The target was a MerR family transcriptional regulator from Actinomycetes, possibly a single domain of it, and the binder was a nanobody of 124 residues.

Target sequence: MLSIGEFARLAGVSVRMLRHYDRLGLLRPERVDLHSGYRRYAAAQLERANQLVALKDLGFTLEQVGVLLDDGVDAAARD

Starting nanobody: QVQLQESGGGLVQTGGSLRLSCKASGRTEFIILVAWSRQAPGKQREFVASISSRTGRTYYSGSVKGRFTVSRDNAKETVYLQMNDLKPEDSAVYYCAALAKSGPGSIAPRLLYWGRGTQVTVSS

Folding the sequences together gives this model.
């Protein structure tokens, strides 16, 4: 499990951007510690972060990114 | 692991049509989305159109909706962009891009693959 700062560094995005993704429901922490409230990210979530960055680089809006990832990613992964 | 090659660009008169092709090779089973983007000199790259590899669902930018059509030929691993009613504002280098999922065992995979681009020039 990774802290938000560690995850941000590995994904090549800012902590502010990760909070933005969390608010939009595009990428939420894997766990939130019940006592500390610390947000924890799994290393496996780096793939989704990289996909978000890639779609933004293509020129999609974040709203469009959300629709595209929900629509296409899980179905393609099953094949 | 994915290679993309665009073709079909060229010079065309206002009101004319062109069809671009994007042929994919390599680990194409991992492609989840193919998109067309374009970049004119001095401007930021912008999204044009996309097609989902699984569902075939298409998306268009507002500037091209109704004039451009994206389609896919699965047997040829090729995505097309049919561009009708072309305008000088459509002049740009058009890039094909593929978003791919990570393969099994990939630690730090490259997820976004770009073609080299093809020039489209629309004259008055």

The site on the target comprised the helical residues E47, N50, Q51, A54, L55, D57, L58, L68, D71 and V73 to A76, with G59, F60 and G72 in loops. Numbering is sequential along each chain, not by an antibody scheme, and all substitutions were in the binder. Every structure and binding outcome here was computed, not measured.

Round 1 made Y59F+K101S, in CDR2 and CDR3. The starting design had no reliable placement on the target, so neither old residue had assignable contacts. The variant was predicted to bind about as tightly as the running best. Removing a hydroxyl and a positive charge left the placement unresolved, and the pair was dropped.

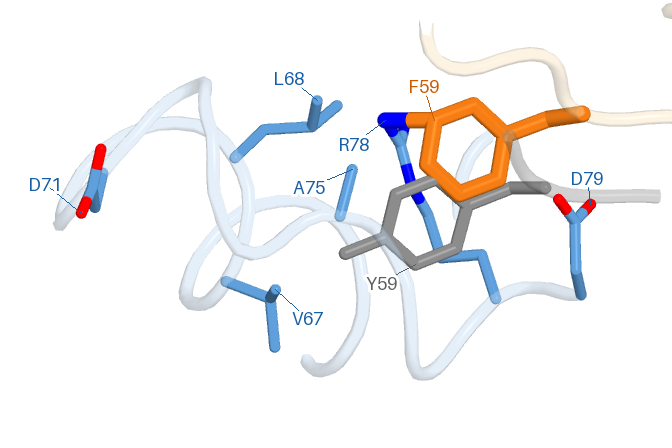
Y59F near target V67, L68 and D71, with the old side chain gray, the new one orange and target residues blue. Throughout, dashed lines are the polar contacts of just the one model drawn; the text counts only contacts that most of the models share.

Round 2 tried S50N+S102G, replacing serines in CDR2 and CDR3 that had no known partners. Relative to the running best, the pair weakened the predicted association. The variant had no dependable pose, and the loss could not be traced to either substitution.

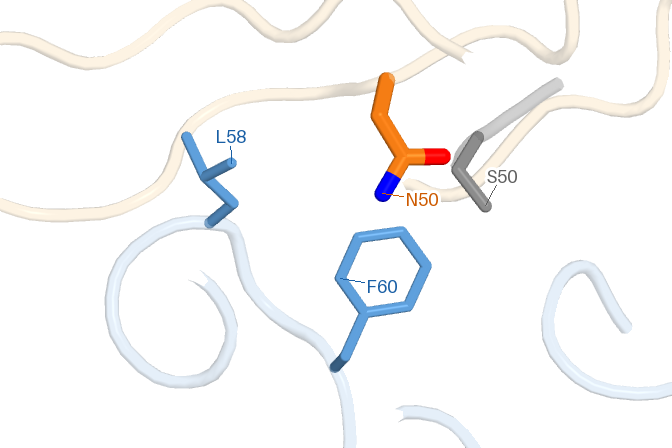
S50N beside target L58 and F60.

Round 3 made L112I in CDR3, where the leucine's contacts were likewise undefined. Following this substitution, the modelled complex was about equally stable. The side chain stayed hydrophobic and the pose uncertain, and the change was not kept.

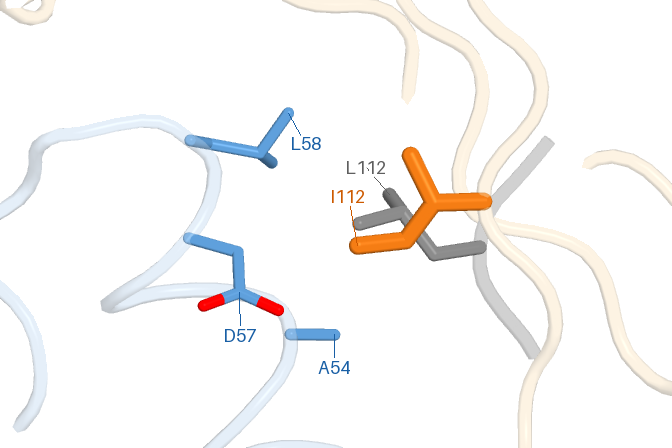
L112I with target A54, D57 and L58.

Round 4 tested A97G at the base of CDR3, another position without established contacts. For predicted binding, it was detrimental. Glycine removes a methyl group and loosens the backbone, but without a credible pose neither effect could be confirmed as the cause.

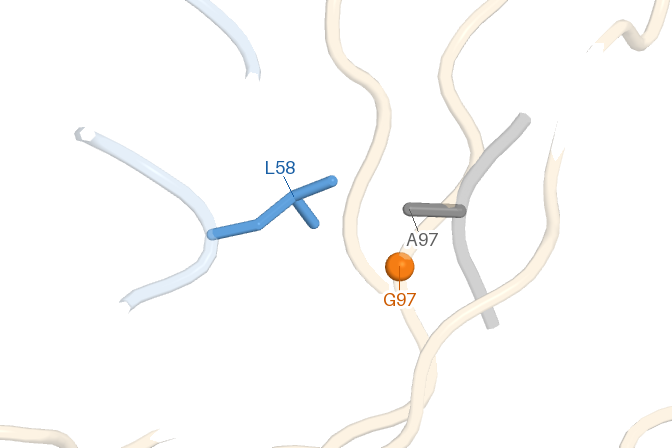
A97G next to target L58.

Round 5 combined L99R+K101S, at CDR3 positions with no identified partners. Predicted affinity fell, and the binder still had no settled position. Trading a hydrophobic side chain for a charged one may have been the cost, though L99R was not tested alone.

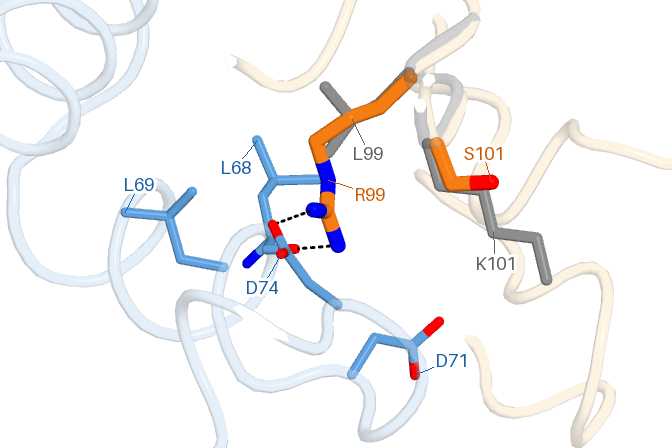
L99R+K101S near target L68, L69, D71 and D74, with the old binder laid onto the new pose.

Round 6 revisited those unplaced residues with L99F+K101R. With this pair, the binder was expected to bind much as before. Position 99 stayed hydrophobic and position 101 positive, no trustworthy contacts emerged, and the pair was set aside.

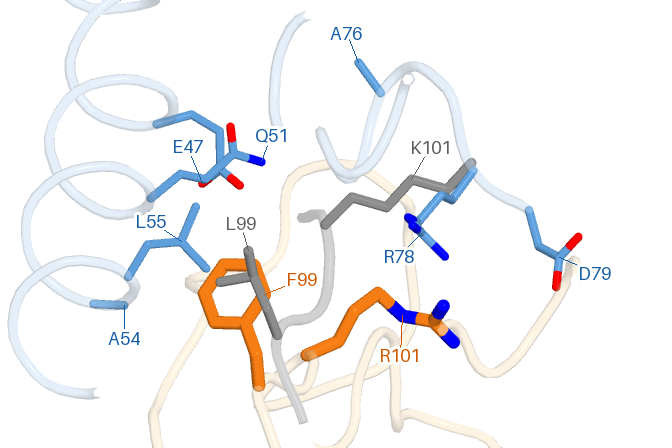
L99F+K101R with target Q51, A54, L55 and D79.

Round 7 made Y59W, at the CDR2 tyrosine whose partners were unknown. This variant was predicted to bind about as tightly as the running best. The larger ring did not settle the pose, and tyrosine stayed.

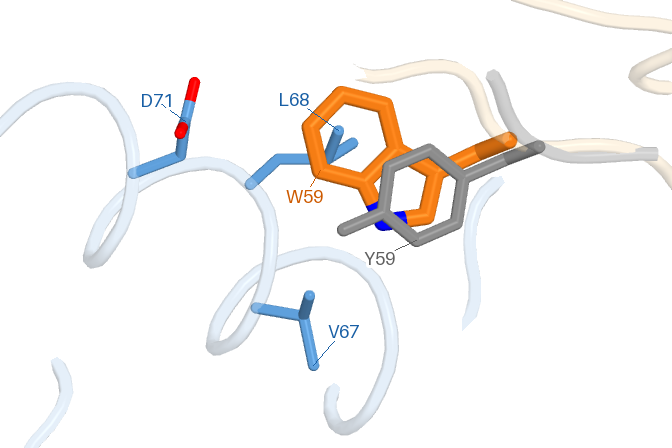
Y59W near target V67, L68 and D71.

Round 8 introduced L99D+S102N into CDR3, where neither old residue had defined contacts. The pair weakened the computed association, and no clear pose appeared. As in round 5, a charge at position 99 accompanied a loss, but a second substitution again clouded the inference.

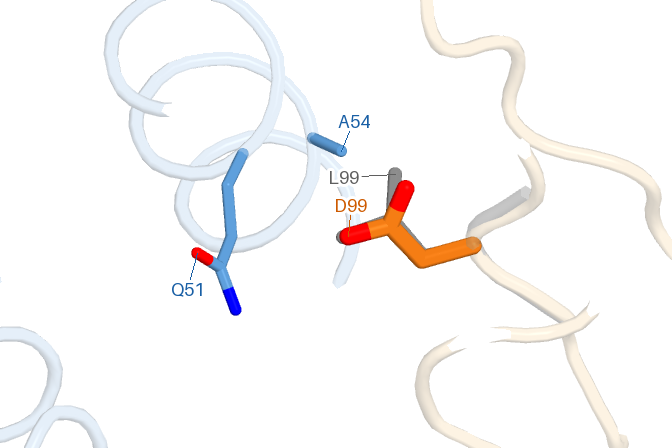
L99D with target Q51 and A54, the old binder laid onto the new pose.

Round 9 tried L33M in CDR1, again with no contacts assignable to the leucine. The modelled complex was about as stable afterwards. This conservative exchange left the placement uncertain, and the starting design remained the running best.

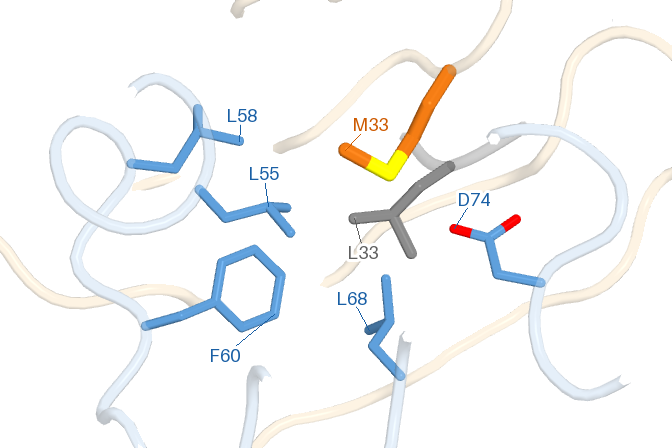
L33M among target L55, L58, F60 and L68.

Round 10 made S52Q+L112S, in CDR2 and CDR3, where the old residues had no known partners. The pair was beneficial for predicted binding and became the running best. A defined pose appeared, with binder Q52 resting against target V73 and binder S112 hydrogen bonding to target D57. Glutamine has more reach than serine, and a hydroxyl can donate to a carboxylate as leucine and isoleucine cannot. Either could have helped, and the credit stayed shared.

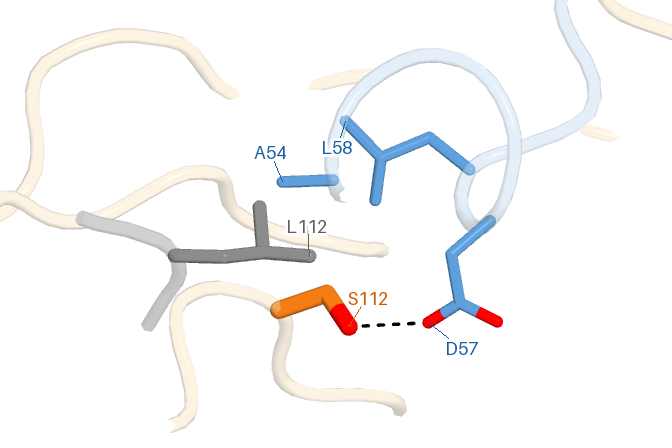
L112S with target A54, D57 and L58.

Round 11 made Q52E, altering the glutamine that lay against target V73. Predicted affinity fell and the defined pose was lost, so Q52 was retained. The two side chains are almost the same size, which pointed to charge: a carboxylate would plausibly be unwelcome beside hydrophobic V73 and acidic D71 of the target.

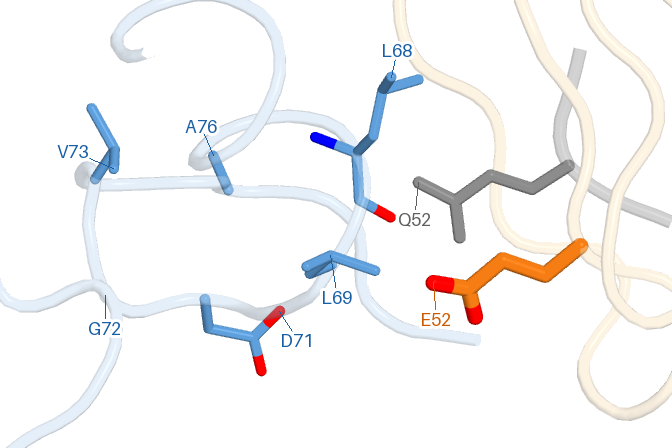
Q52E near target L68, D71 and V73.

Round 12 tested L99F alone, at a leucine that now touched target A54 and L55. The binder was predicted to bind more tightly, and F99 was carried forward. The ring kept both contacts and also reached target Q51, V73 and A75, probably filling this largely nonpolar surface better.

The pose shifted as well. Binder S50 met target F60, binder Q52 hydrogen bonded to target D71, and binder K101 reached target A75, while binder I32 and L33 left target A77 and V73, respectively. L99F had brought no gain in round 6, so its benefit may have depended on the round 10 substitutions or been masked by K101R.

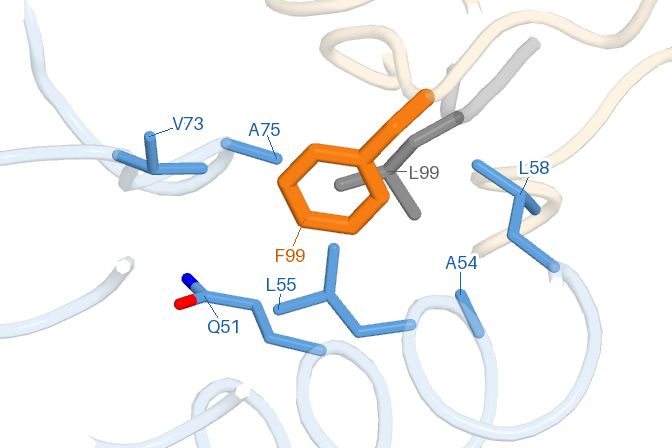
L99F among target Q51, A54, L55, V73 and A75.

Round 13 combined P104Q+S112Y in CDR3. The proline had no consistent target contact, while the serine hydrogen bonded to target D57. The variant was predicted to bind far less tightly than the running best, and it had no reliable pose. Tyrosine may have been too bulky to place its hydroxyl where serine's had been, but losing proline could also have unsettled the loop. Both were discarded.

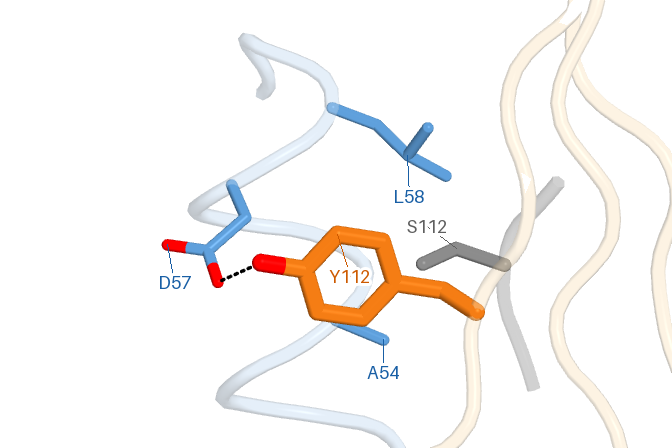
S112Y beside target A54, D57 and L58.

Round 14 made L111M, at a CDR3 leucine packed against target N50, Q51, A54 and A75. It strengthened the predicted association and joined the running best. The methionine itself only grazed target A54, so its own contacts did not explain the gain.

Its flexibility may have let the binder reseat. Binder I32 reached target D74, binder L33 regained target V73, and binder framework residue F47 formed a backbone-to-backbone hydrogen bond with target G59. Meanwhile binder S50, Q52 and F99 lost their respective links to target F60, D71 and V73.

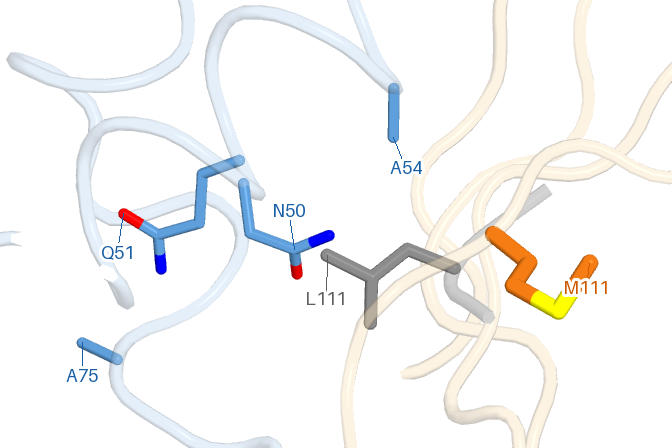
L111M with target N50, Q51, A54 and A75.

Round 15 paired I32L+P109G. The CDR1 isoleucine sat against target V73 and D74, and the CDR3 proline only brushed target N50. The modelled complex was more stable, and both substitutions were kept. L32 made just light contact with target V73, D74 and A76, and G109 remained marginal at target N50.

The gains lay elsewhere: binder R45 formed a salt bridge with target D57, binder S50 returned to target F60, and binder A97 met target L58. Binder F47 and R110 lost their backbone hydrogen bonds to target G59 and N50, and binder F99 lost a contact with target D74. A more pliable CDR3 might have allowed this adjustment, but neither substitution was isolated.

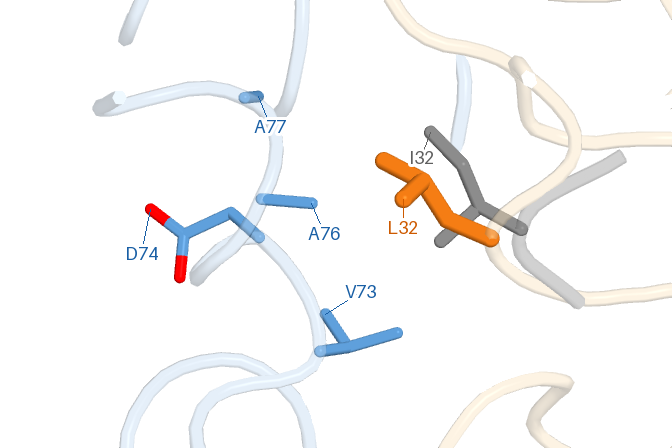
I32L near target V73, D74 and A76.

Round 16 tried F30I, at a CDR1 phenylalanine with no persistent target contact. It was detrimental to predicted binding and was not kept. The isoleucine only skimmed target A77, and the distant binder S112 lost its packing against target A54. The ring may have supported the shape of CDR1, though the contacts did not establish that.

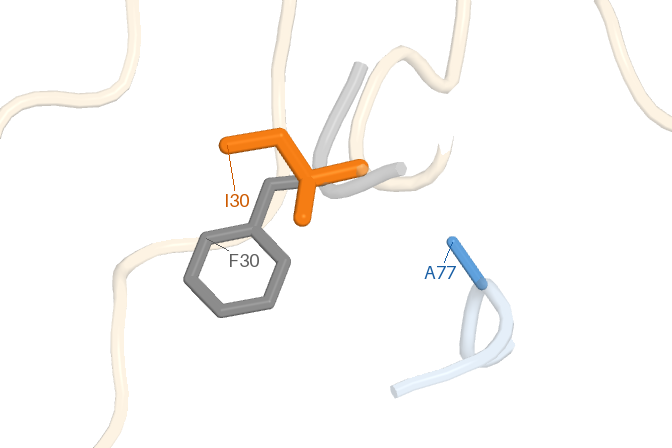
F30I beside target A77.

The best design overall came from round 15 and carried I32L+S52Q+L99F+P109G+L111M+L112S. It was predicted to bind far better than the start, with a confidently modelled interface.

Final nanobody: QVQLQESGGGLVQTGGSLRLSCKASGRTEFILLVAWSRQAPGKQREFVASIQSRTGRTYYSGSVKGRFTVSRDNAKETVYLQMNDLKPEDSAVYYCAAFAKSGPGSIAGRMSYWGRGTQVTVSS

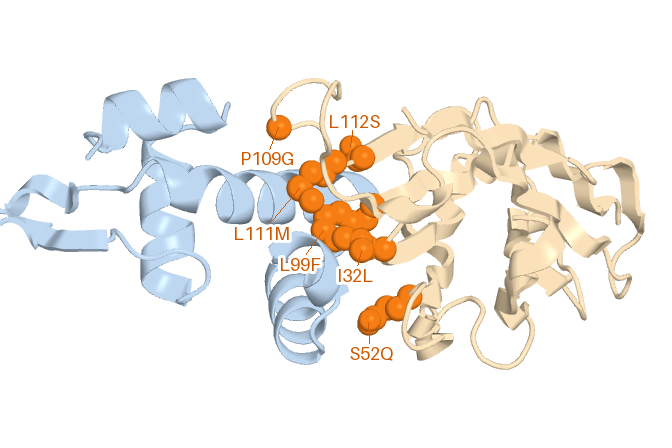
The final complex, with the target pale blue, the binder pale orange and side chains that differ from the start as orange spheres.

For this target, the predictions favored a hydrophobic center with polar partners for the flanking aspartates. An aromatic ring at binder position 99 covered target Q51, A54, L55 and V73, while a flexible methionine at 111 finally lay against target N50 and Q51. Binder L33 covered target F60, L68 and V73. The small binder residues A35 and A97 met target L58, binder F47 lay on target G59 and F60, and binder S50 also touched F60.

Target D57 was served by a small hydroxyl at binder 112, a salt bridge from binder R45 and a hydrogen bond from binder W114, which also packed against target L58. Target D71 paired with binder R57, and target V73 suited a neutral glutamine at binder 52. Several of these binder positions were never varied, so their support was structural only.

The predictions argued against an acid at binder 52, glycine at 97 and isoleucine in place of F30. Less certainly, since these were tested only in pairs, they disfavored a charge at 99, asparagine at 50 and a bulky ring at 112.